Scientist: The target is a HicB-like antitoxin domain-containing protein from Alphaproteobacteria: MKRRYPAIIDREGAVFGIHFPDFPGCVSVGSSVEEAIDNGAEALSGHIALMTADRDPLPAATPLERIERDPEIDIVLATLVEVVVPGPVKRINVTLDESLIEEIDAVAKNRSGFLANAARAALGRHRKEA

The starting binder is a nanobody: DVQLVESGGGLVHPGGSLRLSCAASGRTSSILVMGWFRQAPGKDREFVAAIKRSGGRTYYADSVQGRFTISRDNDKNSVYLQMNSLKPEDTAVYYCAAMKEGFNVYIPGAYDYWGRGTQVTVSS

Structure prediction before any mutation:
């Protein structure tokens, strides 16, 4: 799933910084506006991955026209950055052989994680065979 | 590569103030964020404050917001932490840290370089 979030690019000397108003603490830099945007998108993807792993809901994107200007920052550009967001998870019930469940529990930290990884591996093989 | 040296720690009574300094040396052109973490005995290292090299945007832990002020001098590759209204709960070893690749300023794992730390003790 793709979403767009506002980003603020600033400049200090030869360095361009980027940060995301909806994701406090998510920052990056580049030697150009384009590099700062590219590096910023990578940083945002990692930030979102951590939020998703912690089951934190992603914020709604603040519209560009509502971004408050910080007079102490030399803002070069406010723009939208597109990122791929992990899909939602759903709780499901499954029936498995009891001895298989015991084997999974003996080697896995959690049952759901083990099953999700196995399913992804199997799906990867199906795409290659198609 | 990059070295960080903290100074300014010490003993202070509750309600007092201290100013920490951190000087970076070496290949400092790659640093995008400098900040402070602290660790009390038996506890995990926790975020205190950070400042972006570009634009000077600041970030604070909720527990220090309004009492601590981070500032920078990019020409000297230094950051400063002004700590006011100190409480016994602020007692910890304070570490300077620097990030070269963007990620999340609140997470210790995002920081590539660390100082050796300076002790701050707040006691009556």
């Amino acid at each position: 799933m793709k979403r767009r979030y506002p980003a603020i690019i600033d400049r200090e000397g030869a360095v361009f910084g980027i940060h995301f108003p909806d994701f406090p603490g998510c920052v990056s830099v580049g030697s150009s506006v384009e590099e700062a945007i590219d590096n910023g998108a990578e940083a945002l993807s990692g930030h979102i991955a951590l939020m998703t792993a912690d089951r934190d809901p992603l914020p709604a994107a603040t519209p560009l026209e509502r971004i408050e200007r910080d007079p102490e920052i030399d803002i070069v550009l406010a723009t939208l950055v597109e990122v791929v967001v992990p899909g939602p998870v759903k709780r499901i019930n499954v029936t498995l052989d009891e001895s298989l469940i015991e084997e999974i529990d003996a080697v896995a930290k959690n049952r759901s994680g083990f099953l999700a990884n196995a399913a992804r591996a199997a799906l990867g093989r199906h795409r290659k065979e198609a | 590569d990059v070295q960080l040296v903290e100074s300014g720690g010490g003993l202070v009574h509750p309600g007092g103030s201290l100013r920490l300094s951190c000087a970076a040396s070496g290949r400092t052109s790659s640093i995008l964020v400098m900040g402070w973490f602290r660790q009390a005995p038996g506890k995990d290292r926790e975020f205190v404050a950070a400042i972006k090299r570009s634009g000077g945007r600041t970030y604070y832990a909720d527990s220090v917001q309004g009492r601590f002020t981070i500032s920078r001098d990019n020409d000297k590759n230094s950051v400063y932490l002004q700590m006011n209204s100190l409480k016994p709960e602020d007692t910890a070893v304070y570490y300077c840290a620097a990030m070269k690749e963007g990620f999340n300023v609140y997470i210790p794992g995002a920081y590539d370089y660390w100082g050796r730390g300076t002790q701050v003790t707040v006691s009556s």

What does the site look like?

Colleague: It includes target strand residues V27 to V29, loop residues P24 and G25, and a helix bearing G46, H47 and L50. Another part offers H19 and the acidic D10, E12 and D70. All structures and binding effects here are computed predictions, not laboratory measurements.

Scientist: The first step makes S54G and R57K in the binder's CDR2. What happens?

Colleague: The starting nanobody has no reliable pose from which to read old contacts. Predicted binding is improved, and this becomes the parent sequence. The G54 backbone hydrogen-bonds to target E12, and K57 rests against target H19. Glycine may let the loop approach closely, but neither substitution can be credited alone.

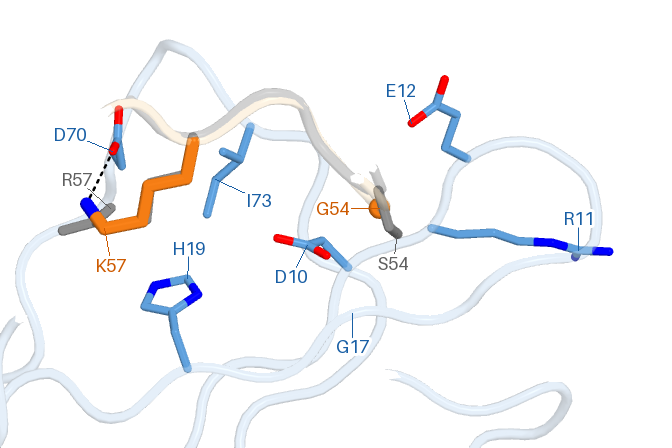
S54G and R57K near target D10, E12, H19 and D70, with the old binder laid onto the new pose, old side chains gray, new ones orange and target residues blue. Each close-up shows one of several predicted models, with close polar atoms joined by dashes; the description keeps to bonds found in a majority of the models.

Scientist: What about R53Y in CDR2 with P108G in CDR3?

Colleague: R53 lies against target V15, while P108 has no steady partner. The pair is predicted to be tolerated, with no gain, so the parent stays. Y53 only grazes target E12 and V29, and G108 makes no lasting contact, suggesting that neither position contributes much.

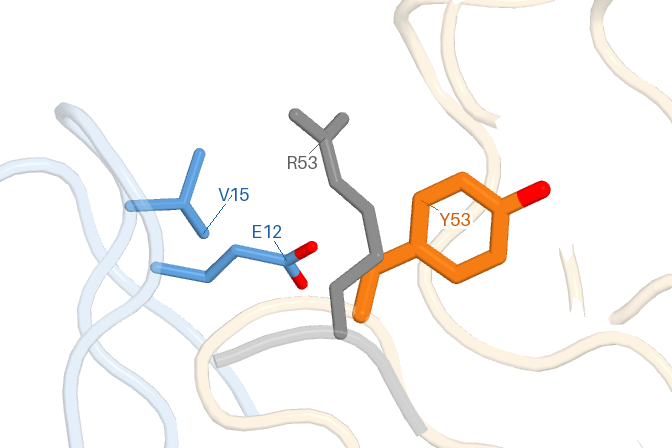
R53Y beside target E12 and V15.

Scientist: And L32W in CDR1?

Colleague: L32 sits against target V27, S28 and V29. Predicted binding is reduced, and the substitution is dropped. The binder can no longer be placed reliably, perhaps because tryptophan is too bulky against this strand.

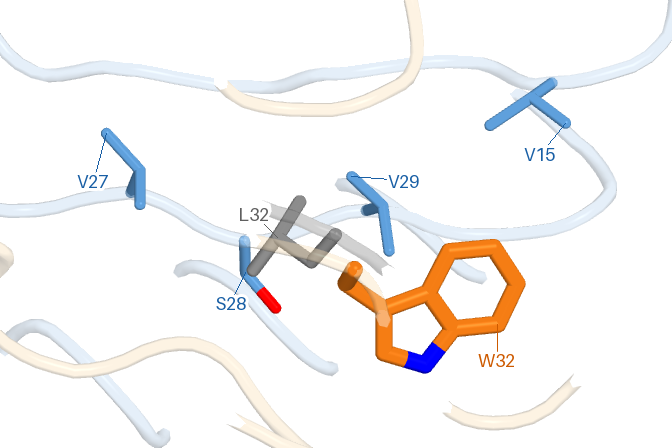
L32W with target V15, V27, S28 and V29.

Scientist: How do G54K and Y59W fare together in CDR2?

Colleague: G54 has its backbone bond to target E12, and Y59 touches target G25 and V27. The predicted effect is strongly negative, so the parent stands. No dependable pose remains. Either larger side chain could crowd the interface.

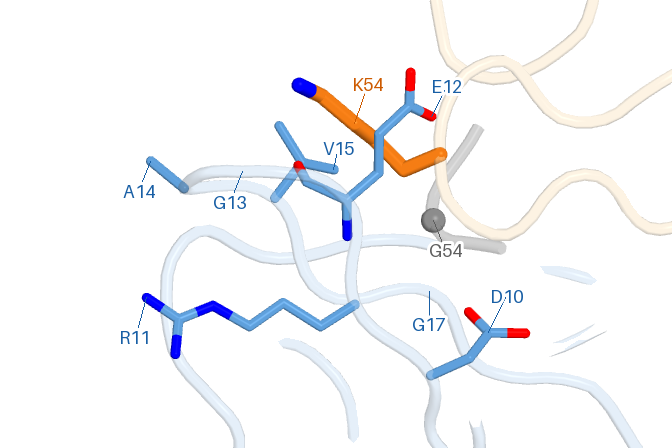
G54K laid onto the earlier pose, near target D10, E12 and V15.

Scientist: What does K52V do in the same loop?

Colleague: K52 forms a salt bridge with target D10 and touches target V27. The substitution is predicted to boost binding greatly and is carried forward. Valine keeps the V27 contact, the binder's G55 backbone now bonds to D10, and G54 trades its earlier E12 bond for a backbone-to-backbone one. A compact hydrophobic residue probably lets the loop settle in a way that outweighs the salt bridge.

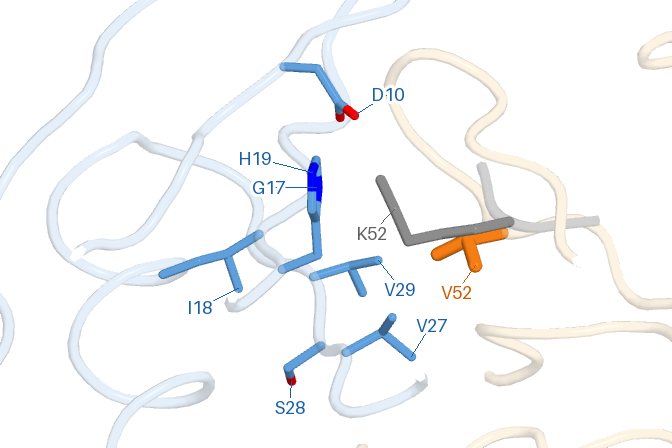
K52V among target D10, H19 and V27.

Scientist: Suppose L32S is combined with G54R?

Colleague: L32 now touches target S28 and V29, and G54 pairs with the target E12 backbone. This step is predicted to be very damaging and is discarded. The pose becomes uncertain. Serine may give up hydrophobic contact, or arginine may disturb the loop, but the effects cannot be separated.

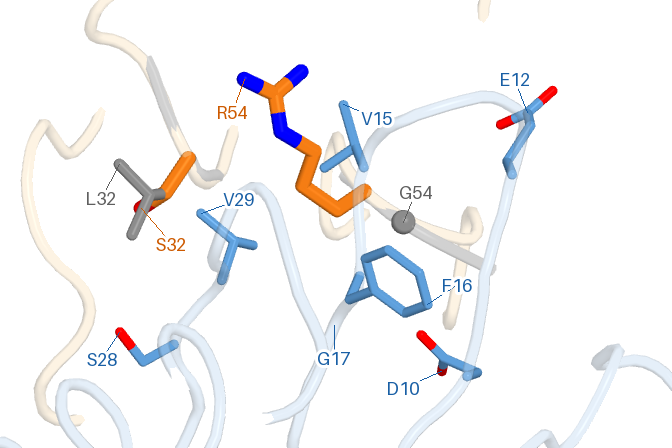
L32S and G54R laid onto the earlier pose, near target D10, E12, S28 and V29.

Scientist: What about V105L in CDR3?

Colleague: V105 makes a backbone-to-backbone hydrogen bond with target G25 and nestles against G25 and V27. Predicted binding is sharply reduced, so valine stays. Leucine keeps those contacts, and binder K57 gains target I73. However, binder Y59 loses target G25, and binder N104 loses its bond to target P24. The longer side chain may displace its neighbors.

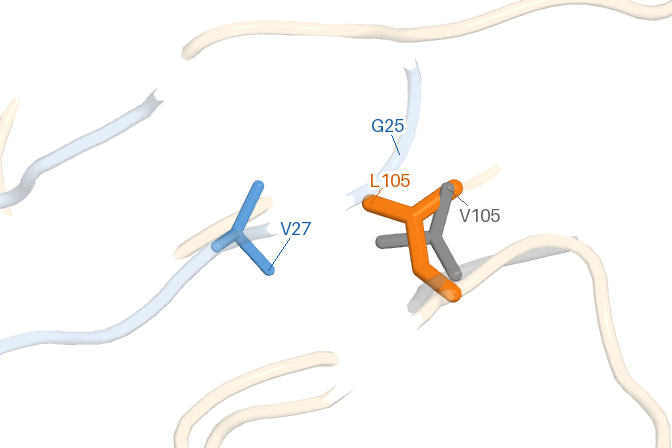
V105L against target G25 and V27.

Scientist: And F103L, also in CDR3?

Colleague: F103 pairs its backbone with that of target V27 and leans on the target helix at G46, H47 and L50. The predicted effect is positive, and L103 joins the parent sequence. All those contacts persist, and binder K57 gains target I73. Leucine may fit the helix more comfortably, though the contacts alone do not establish why.

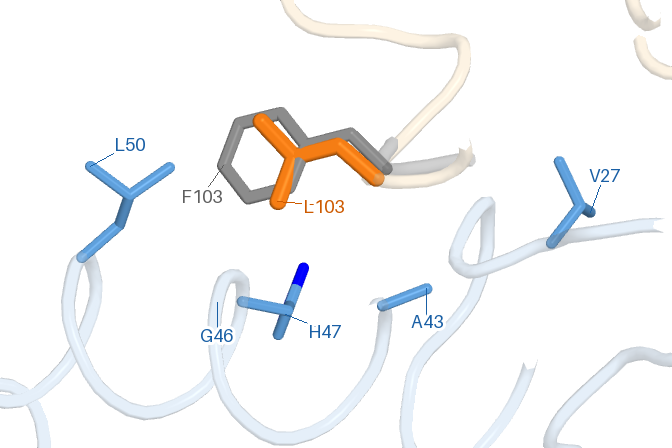
F103L with target V27, G46, H47 and L50.

Scientist: What happens with Y106R?

Colleague: Y106, in CDR3, covers target P24 and G25. Predicted binding is essentially unchanged, and the parent keeps tyrosine. Arginine touches P24 and hydrogen-bonds to its backbone, possibly an even trade for the ring's contacts.

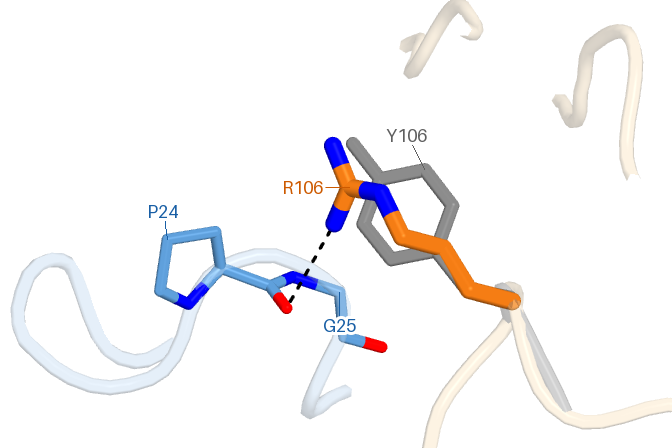
Y106R beside target P24 and G25.

Scientist: How about K57R with V105I?

Colleague: K57 touches target H19 and I73 and forms a salt bridge with D70, while V105 meets target G25 and V27. The pair is predicted to diminish binding severely and is set aside. No convincing pose emerges. Both substitutions preserve chemical character, so shape probably matters at one position or both.

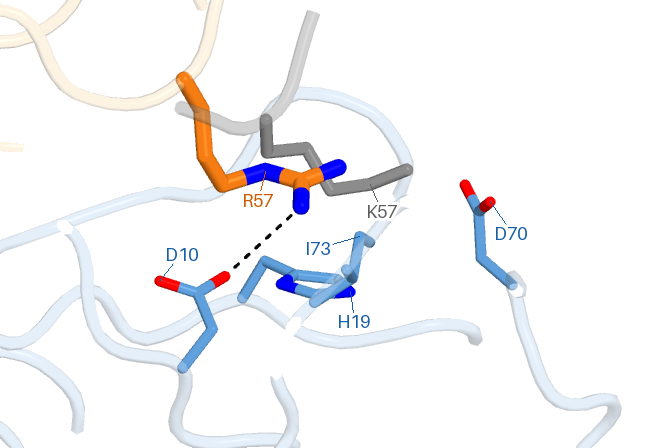
K57R near target D10, H19, D70 and I73.

Scientist: And G55S with L103I?

Colleague: The G55 backbone bonds to target D10, and L103 spans target V27 and the helix. Predicted binding is greatly reduced, leaving the parent in place. The binder has no reliable placement. Serine might strain CDR2, or isoleucine's branch near the backbone might fit poorly, but neither is isolated here.

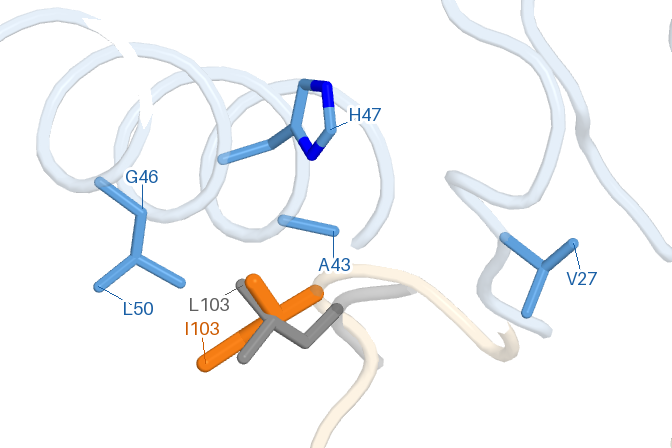
L103I with target V27, G46, H47 and L50.

Scientist: What does N104Y do in CDR3?

Colleague: N104 hydrogen-bonds to target H47 and the P24 backbone, and lies against G25 and H47. The substitution is predicted to be highly damaging and is not kept. Tyrosine still touches G25 and H47 but makes neither bond. Binder L103 also loses target H47 and L50, and binder K57 loses I73. The ring seems too large for this small polar niche.

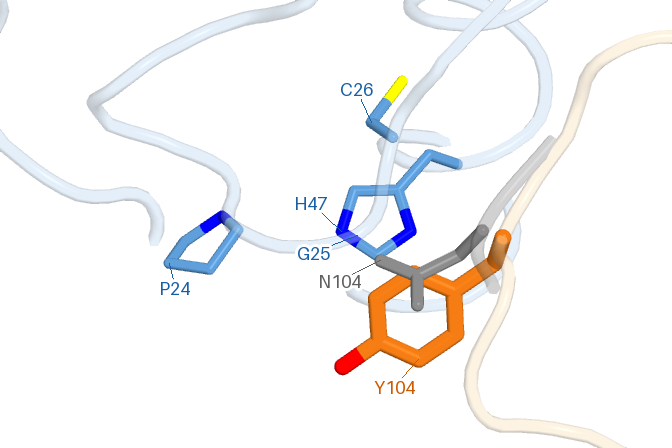
N104Y among target P24, G25, C26 and H47.

Scientist: What if V33A in CDR1 accompanies Y106R?

Colleague: V33 only brushes target V27, and Y106 covers target P24 and G25. This step is predicted to be advantageous, and both substitutions enter the parent sequence. A33 has no steady contact, and R106 merely skims P24 and G25. Binder L32 loses target S28, G54 its bond to target E12, and K57 its contact with target I73. Since Y106R alone is neutral, V33A probably matters, alone or in combination, but the contacts do not explain the gain.

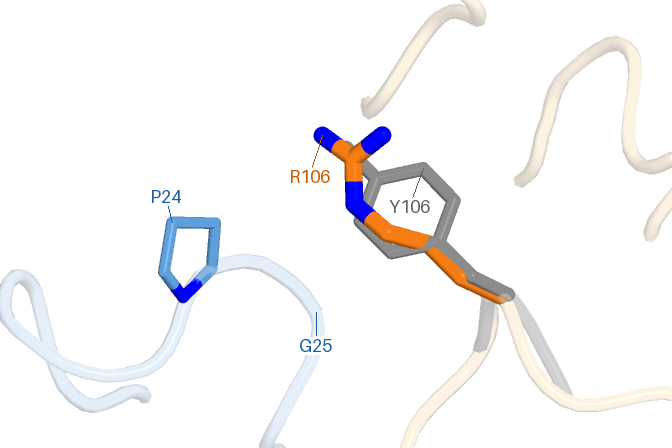
Y106R near target P24 and G25.

Scientist: What about L103Q?

Colleague: L103 still bonds to target V27 and rests on G46, H47 and L50. The predicted effect is negative, so leucine remains. Glutamine keeps the backbone bond but loses the helix contacts, suggesting that this surface prefers a hydrophobic partner.

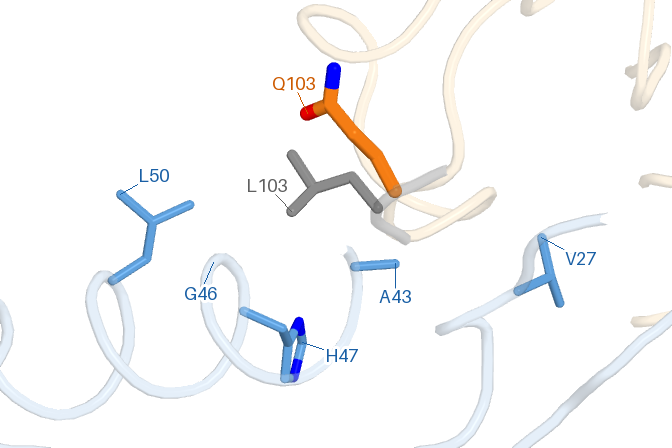
L103Q with target V27, G46, H47 and L50.

Scientist: How does L32Y fare with G55S?

Colleague: L32 touches target V29, and the G55 backbone bonds to target D10. Together they are predicted to diminish binding greatly, and neither is kept. Y32 retains V29, S55 touches and hydrogen-bonds to D10, and binder K57 regains target I73. These contacts do not explain the loss, and either substitution could be responsible.

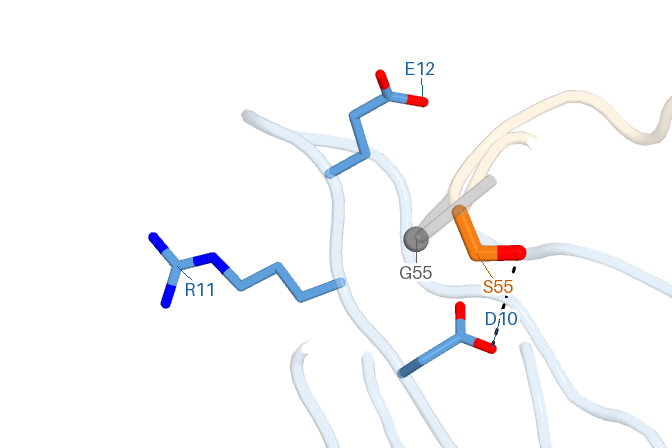
G55S beside target D10, R11 and E12.

Scientist: And G55R alone?

Colleague: It replaces the same glycine bonded to target D10. The predicted effect is strongly negative, so glycine stays. Arginine spreads over target D10, R11, E12, I73 and D74 and hydrogen-bonds to E12 and the E72 backbone, but the D10 bond is gone. The loop may need glycine's small size or flexibility more than extra contacts.

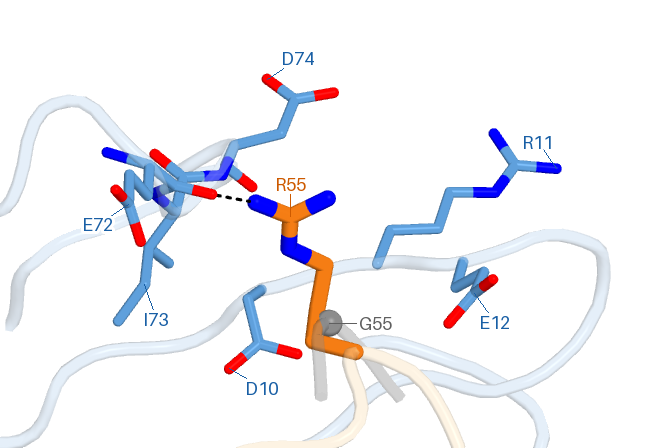
G55R among target D10, R11, E12, E72, I73 and D74.

Scientist: Which design comes out best overall?

Colleague: The one carrying V33A, K52V, S54G, R57K, F103L and Y106R: DVQLVESGGGLVHPGGSLRLSCAASGRTSSILAMGWFRQAPGKDREFVAAIVRGGGKTYYADSVQGRFTISRDNDKNSVYLQMNSLKPEDTAVYYCAAMKEGLNVRIPGAYDYWGRGTQVTVSS

Its predicted binding is greatly improved over the start, and its interface is modelled with confidence.

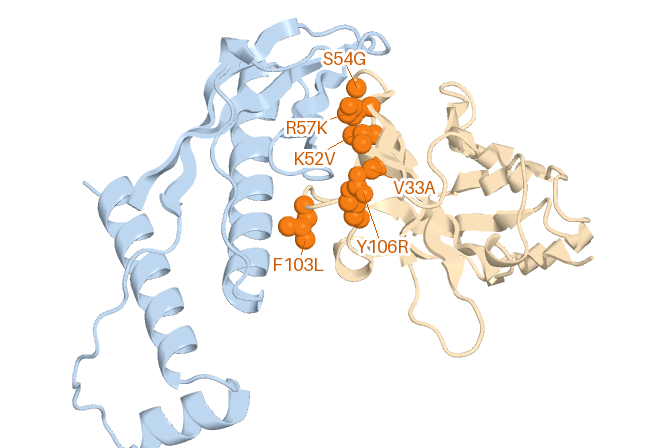
The final complex, with the target pale blue, the binder pale orange and side chains that differ from the start as orange spheres.

Scientist: So what does this target want from a binder?

Colleague: The predictions favor a CDR3 whose backbone pairs with target V27 and G25 through positions 103 and 105. They prefer leucine at 103 against the helix, a small hydrogen-bonding asparagine at 104, and compact valine at 105. In CDR2 they favor valine at 52 against target V27 and glycine at 55 beside target D10. Glycine at 54 and lysine at 57, the latter reaching target H19 and D70, are supported only by paired substitutions. Binder L32 and Y59 add contact around the target strand, and framework N74 bonds to target E12, while positions 53, 106 and 108 appear more forgiving.

The predictions argue against tryptophan at 32, lysine at 52, polar glutamine at 103, and extra bulk at 55, 104 or 105. At this site they favor modest side chains that leave room for backbone hydrogen bonds.